# Designing a minibinder for a DUF7674 family protein

The target is a DUF7674 family protein from Terrisporobacter mayombei.

Target sequence: MNIDEFLNYVQNIMPNIESKYIEHDILNNELLAHVFFEDDVCCEIRDIAIQQDELKLKQIFDLIELALSEGDAYLQEVIIITILAGIGDDKKVLSNSRQYMGKNTIIKSNEVEKYWGRI

Starting binder sequence: MSLEEQAKEARRRMDKIIMTLHFHLARLYVNGVKDRALIEKIAELIEKIKEALKNVDPEEVIEMYKEARKEAEKLYKEAAKAIAEAAQ

Co-folded model of the target and the binder:
């Protein structure tokens, strides 16, 4: 699974991402993955977590777990460094998300939280 | 956005690039990556961005940001590859 395949699945779960991706591509003429994942993908996940949208939370964290086991190296680092860090920025977002994290996601989330000194 | 607002955003994003590059250095370390040339390239870009942040010309800062983000994306991909190879 590469970044483009991951984003196709993300758009099925979070349709607002499609227009955000088009806007990002027009502005930058390329995918700046850490920027797009921080500004757009992670923001949508945070909103879903704050709203406690159980179906979307299950879908997105199942996809993240799959990407952390089956994704390419670049996709995995983008998820770890931007998505998991962004989830941990808000204790309520992290608390609402953790029950949907798979085993690999929990391990990486804990590593990210230790890096930022949050645990 | 005004030119000054664009420059303020470019500075904020360059600060985030520095933080993201530092996190990549930490990831390389924890994964046992010993590619000294890659580590030095990342450290050099961090210092280059710190120097760019001293520039008071808003048009120059915006252009320096655009260059820095492209250089950073290359190093993010190199770091991810090095981490994956060290895991094998």

None of these binders has been made or tested, and all structures and binding effects are predictions.

## 1. A80S

Does A80S weaken or strengthen the binder's predicted grip? It weakens it. Ala80, in the binder's third helix, rests against target Ala73, Tyr74 and Glu77. Serine keeps these neighbours but gains no hydrogen bond to them, so its hydroxyl may be partly buried without compensation.

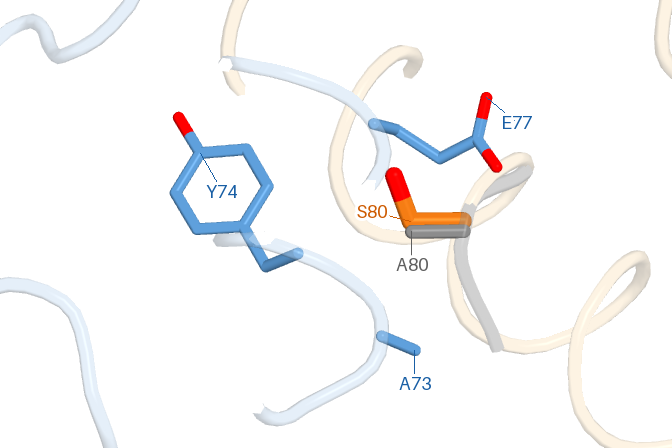
A80S beside target Ala73, Tyr74 and Glu77, with the old side chain gray, the new one orange and target residues blue. Dashes in these pictures mark polar contacts in a single prediction; the text counts only contacts that most of the models share.

## 2. Y76L

Would Y76L hurt the binder's hold? Yes, predicted binding is far weaker. Tyr76, also in the third helix, lies against target His34. Leucine still reaches the histidine, but binder Thr20 loses touch with it. A branched side chain probably substitutes poorly for a flat ring here.

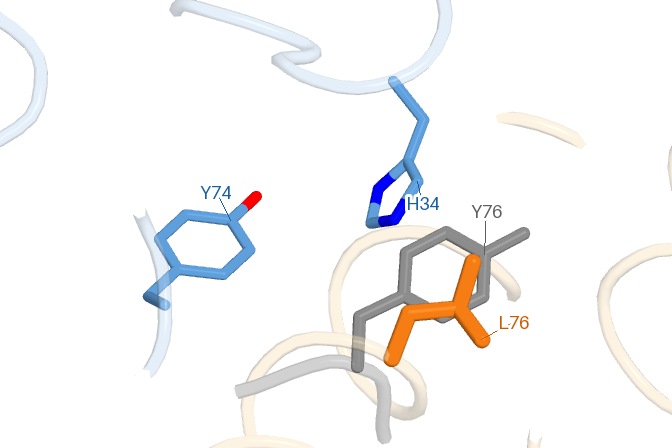
Y76L with target His34 and Tyr74.

## 3. T20D and R69Q

Is the binder worse after T20D and R69Q? Yes, it is predicted to bind worse. In the first helix, Thr20 touches target His34, whereas aspartate puts a negative charge near target Glu38. In the third, Gln69 meets target Val35 but gives up arginine's hydrogen bond to Asn28 and contact with Leu32. Either replacement could be responsible.

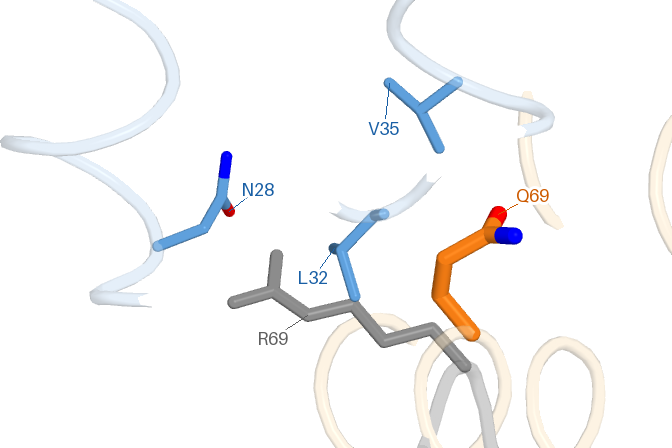
R69Q with target Asn28, Leu32 and Val35.

## 4. F23E and Y76F

Do F23E and Y76F together loosen or tighten the grip? They loosen it greatly in the prediction. The first helix's Phe23 sits among target Ile81, Val112, Tyr115 and Trp116. Glutamate loses Val112 and brings a charge into this largely nonpolar patch, while Phe76 keeps tyrosine's contact with target His34. The glutamate is the likelier cause, though the pairing leaves this unproven.

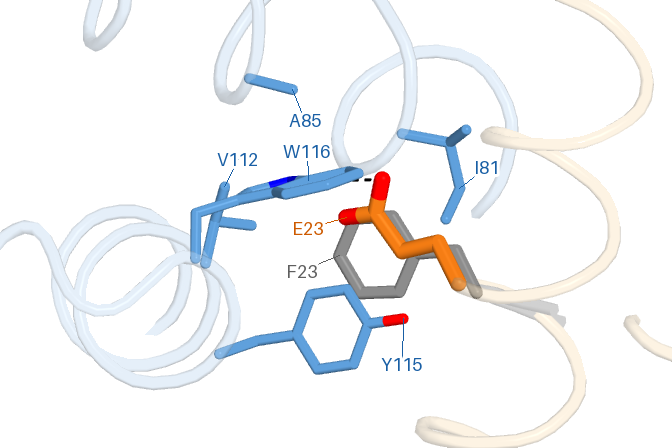
F23E with target Ile81, Ala85, Val112, Tyr115 and Trp116.

## 5. T20K

Would T20K harm binding? No, it is predicted to improve it. Threonine's contact with target His34 gives way to a salt bridge with Glu38, packing against Ile81 and a hydrogen bond to Thr82. Lysine seems to suit both parts of this site, with a carbon chain for the nonpolar surface and a positive tip for the acid. This becomes the working design.

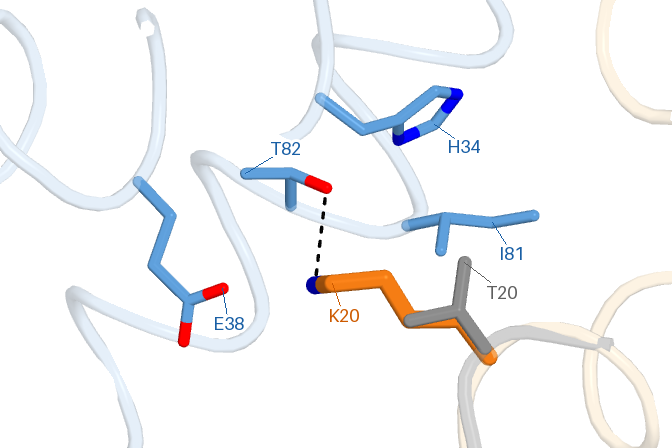
T20K with target His34, Glu38, Ile81 and Thr82.

## 6. Y29K and Y76F

Do Y29K and Y76F make a poorer binder than the working design? No, predicted binding is about the same. Position 29, in the first helix, has no lasting target contact with either side chain. Phe76 still lies against target His34, suggesting that the ring matters more than tyrosine's hydroxyl. Neither replacement is kept.

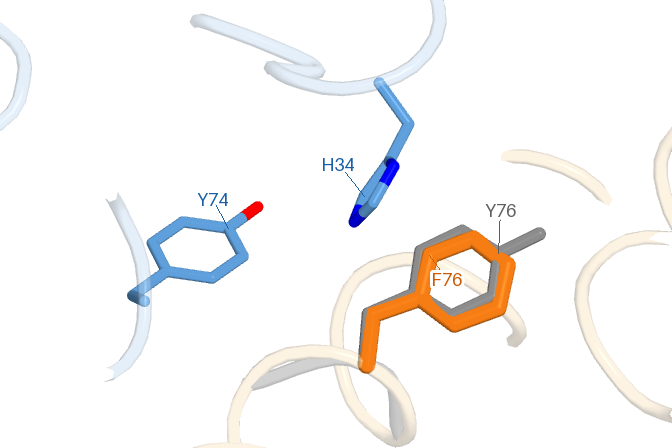
Y76F with target His34 and Tyr74.

## 7. A80F

Does A80F strengthen or weaken the modelled grip? It weakens it sharply. Phenylalanine keeps alanine's contacts with target Ala73 and Tyr74 but loses Glu77. Across the interface, binder Phe23, His24 and Ala26 part from target Val112, Ile81 and Tyr115, respectively. The ring may be too bulky, shifting the whole binder.

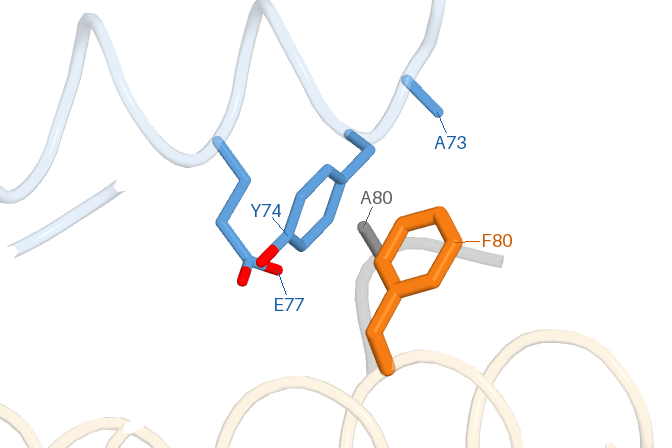
A80F with target Ala73, Tyr74 and Glu77.

## 8. R13K

Would R13K cost the binder any grip? No, binding is expected to hold steady. Arg13, in the first helix, forms a salt bridge with target Asp39, and lysine does likewise. Either positive side chain appears to serve. The working design keeps arginine.

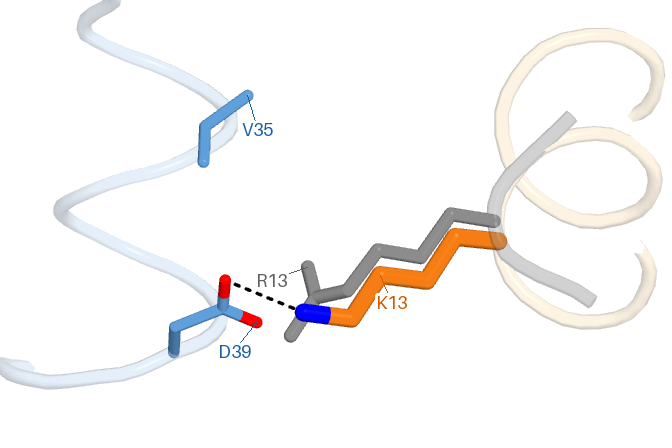
R13K with target Val35 and Asp39.

## 9. R27M

Is the binder worse off with R27M? No, it is predicted to bind about as well. The first helix's Arg27 forms a salt bridge with target Glu77 and lies against Ile80 and Ile81, while methionine only grazes Glu77. Arginine also sits near the positive target Lys108, so relief of that repulsion may offset the losses, as may a new salt bridge from binder Lys16 to target Asp89. The replacement is not kept.

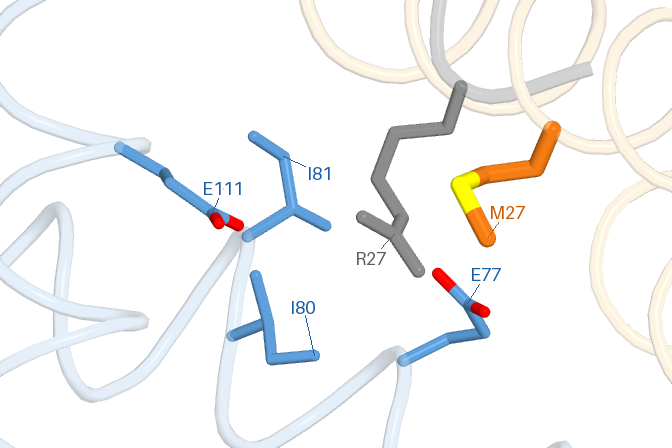
R27M with target Glu77, Ile80, Ile81 and Glu111.

## 10. N31S and Y76F

Do N31S and Y76F help or hinder the grip? They are predicted to weaken it. Neither asparagine nor serine at binder position 31 holds a target contact, and Phe76 again stays against target His34. The contacts do not explain the decline. Y76F was tolerated alongside Y29K, which casts some suspicion on N31S without isolating it.

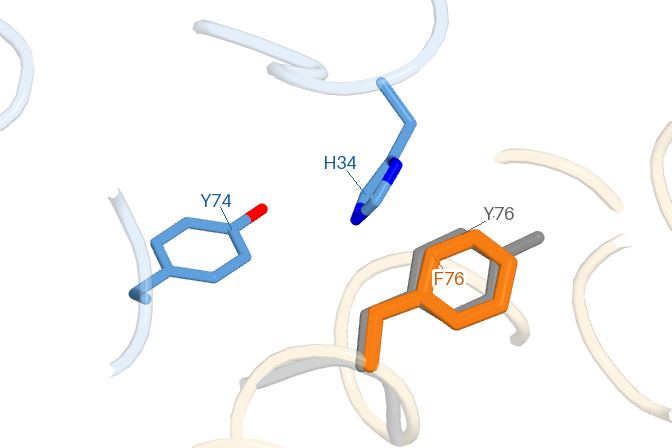
Y76F with target His34 and Tyr74.

## 11. R13K and F23Y

Would R13K with F23Y hurt binding? No, predicted binding improves. Lys13 preserves the salt bridge to target Asp39. Tyr23 gives up phenylalanine's contacts with target Val112 and Trp116, keeps Ile81 and Tyr115, and adds a hydrogen bond to Glu77. Nearby, binder Met19 gains packing and a backbone hydrogen bond with target Tyr115, and binder Lys16 reaches target Asp89.

Since R13K alone made little difference, the tyrosine probably drives the gain, offering a hydroxyl while retaining a ring. Both replacements enter the working design.

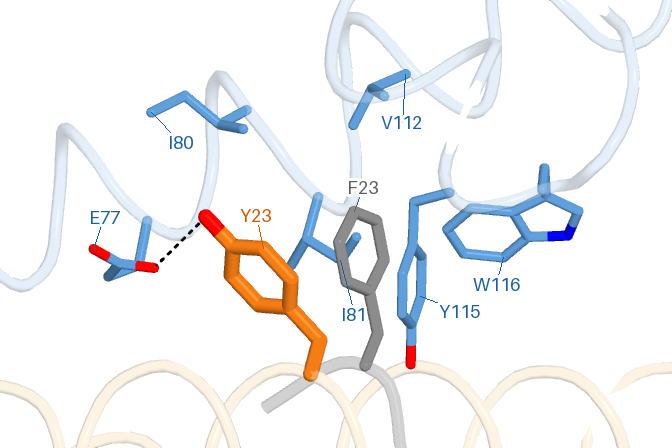
F23Y with target Glu77, Ile80, Ile81, Val112, Tyr115 and Trp116.

## 12. K20A and K77R

Is this a worse binder after K20A and K77R? Yes, far worse in the prediction. Ala20 still touches target Ile81 but loses lysine's salt bridge to Glu38 and hydrogen bond to Thr82. In the third helix, Arg77 keeps lysine's contact with target Tyr74 and adds a hydrogen bond to the backbone of Leu31, in a target loop. The losses at position 20 look the more likely cause.

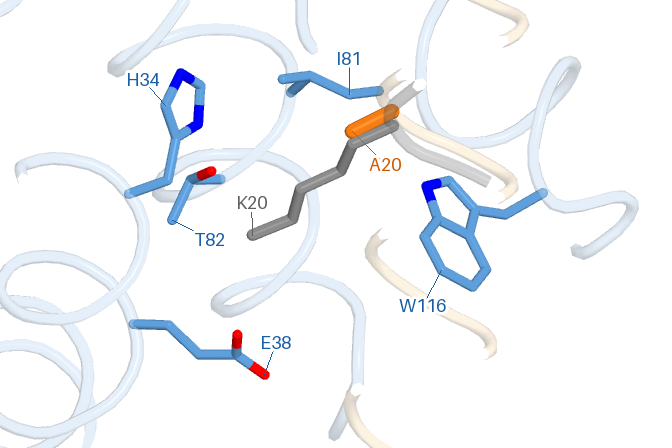
K20A with target His34, Glu38, Ile81, Thr82 and Trp116.

## 13. K77A

Does K77A weaken or strengthen the hold? Neither, as the predicted grip is essentially unchanged. Alanine touches target Tyr74 just as lysine does, suggesting that the long chain and its charge contribute little. The working design keeps Lys77.

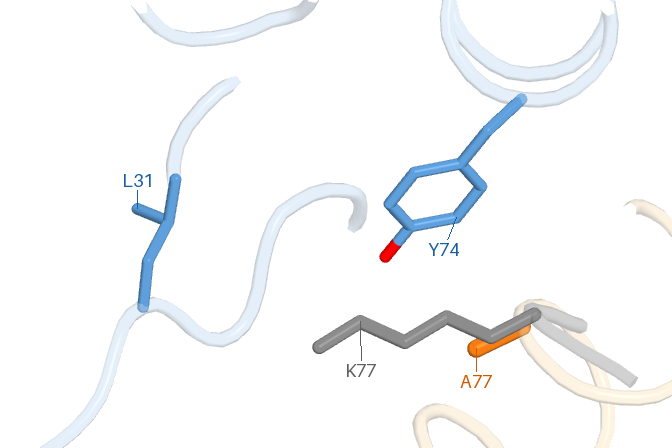
K77A with target Leu31 and Tyr74.

## 14. M19W and K20H

Would M19W and K20H damage the grip? Yes, predicted binding falls steeply. Trp19 keeps methionine's packing against target Tyr115 and Trp116 and adds Ile81, but loses the backbone hydrogen bond to Tyr115. His20 hydrogen-bonds to the backbone of target Ile81 while losing lysine's links to Glu38 and Thr82. Binder Tyr23 also loses its hydrogen bond to target Glu77. Crowding at position 19, the missing charge at position 20, or both could account for the drop.

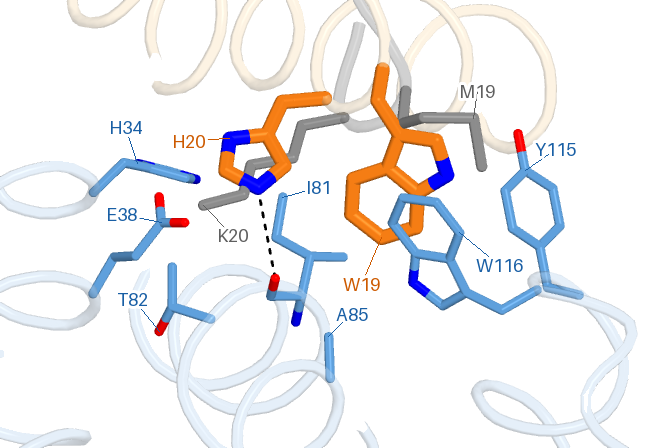
M19W and K20H with target His34, Glu38, Ile81, Thr82, Ala85, Tyr115 and Trp116.

## 15. K77R

Does K77R alone leave the binder worse than the working design? No, predicted binding is much the same. Arginine retains the contact with target Tyr74 and again reaches the Leu31 backbone, without evident benefit. It is not kept, but the result points to K20A as the source of the large loss in design 12.

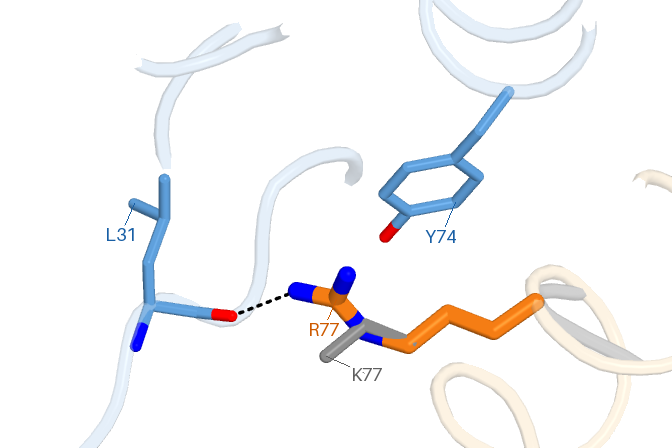
K77R with target Leu31 and Tyr74.

## 16. K77E

Does K77E tighten or loosen the grip? Neither, according to the prediction. Glutamate lies against target Tyr74 as lysine does. With positive, negative and small neutral side chains all tolerated, this position seems indifferent to charge. Lysine stays.

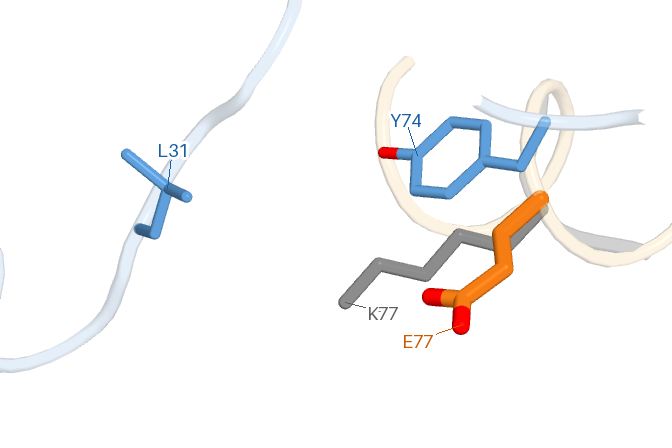
K77E with target Leu31 and Tyr74.

## 17. A84G

Would A84G weaken binding? No, it is expected to hold steady. Ala84, near the end of the third helix, only brushes target Ala73, and so does glycine. Removing the methyl group presumably costs little at the edge of the interface. The working design is unchanged.

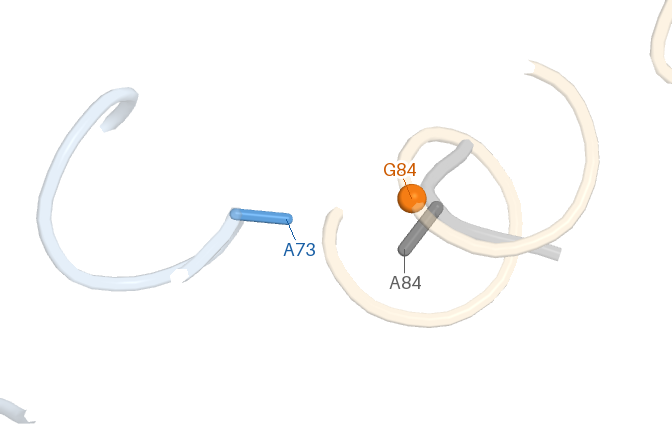
A84G with target Ala73.

## 18. E73I and A80I

Is the binder worse after E73I and A80I? Yes, it is predicted to bind far worse, and its position on the target becomes too uncertain to assign contacts. In the working design, the third helix's Glu73 lies against target Leu32, Ala33 and His34, and hydrogen-bonds to Tyr74 and the backbone of Ala33 and His34. Isoleucine's side chain cannot make such bonds. It is also much bulkier than Ala80, where phenylalanine fared poorly. Either replacement could be to blame.

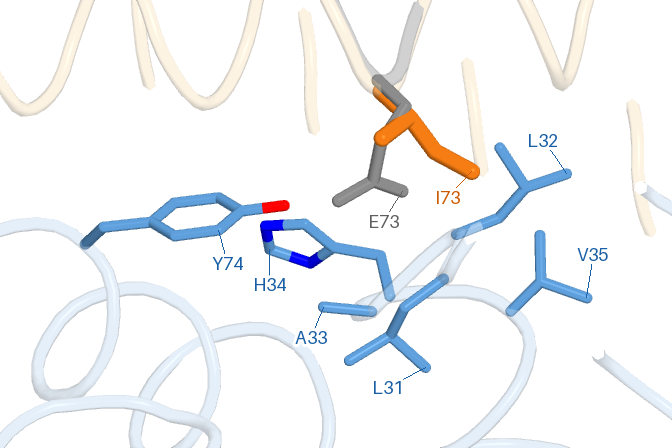
E73I laid onto the earlier design's pose, with target Leu31, Leu32, Ala33, His34, Val35 and Tyr74.

## What this target wants from a binder

The best design overall is design 11, carrying R13K, T20K and F23Y. It is predicted to bind far better than the starting binder, with a confidently modelled interface.

Final binder sequence: MSLEEQAKEARRKMDKIIMKLHYHLARLYVNGVKDRALIEKIAELIEKIKEALKNVDPEEVIEMYKEARKEAEKLYKEAAKAIAEAAQ

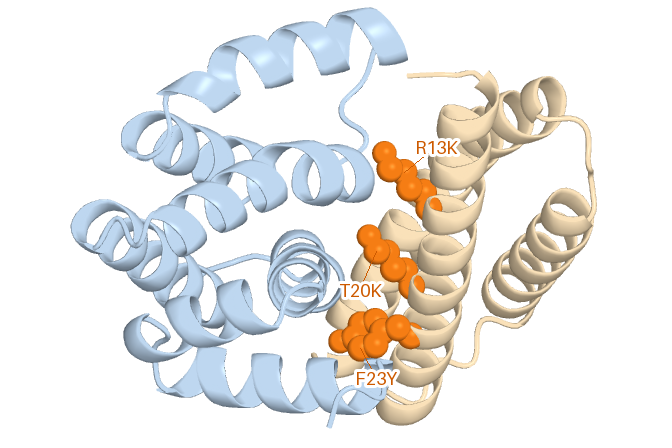
The final complex, with the target pale blue, the binder pale orange and side chains that differ from the start as orange spheres.

On the binder's first helix, the predictions favor positive side chains facing the target's acids. Lysine or arginine at 13 pairs with Asp39, and Lys16 with Glu38 and Asp89. Lys20 has the clearest support, reaching target Glu38, Ile81 and Thr82; designs with aspartate, alanine or histidine there all fare worse, though each carries a second replacement. Position 23 favors a ring against target Ile81 and Tyr115, preferably tyrosine, which also reaches Glu77. Beside it, binder Met19 covers target Tyr115 and Trp116.

On the third helix, the predictions favor an aromatic residue at 76 against target His34 and a small alanine at 80 against target Ala73 and Tyr74. Binder Glu73 and Arg69 supply hydrogen bonds and seem worth retaining, although neither is replaced alone. Binder positions 27, 77 and 84 tolerate the replacements tried.

The predictions argue against leucine at 76, serine or bulk at 80, and probably acidic side chains at 20 and 23.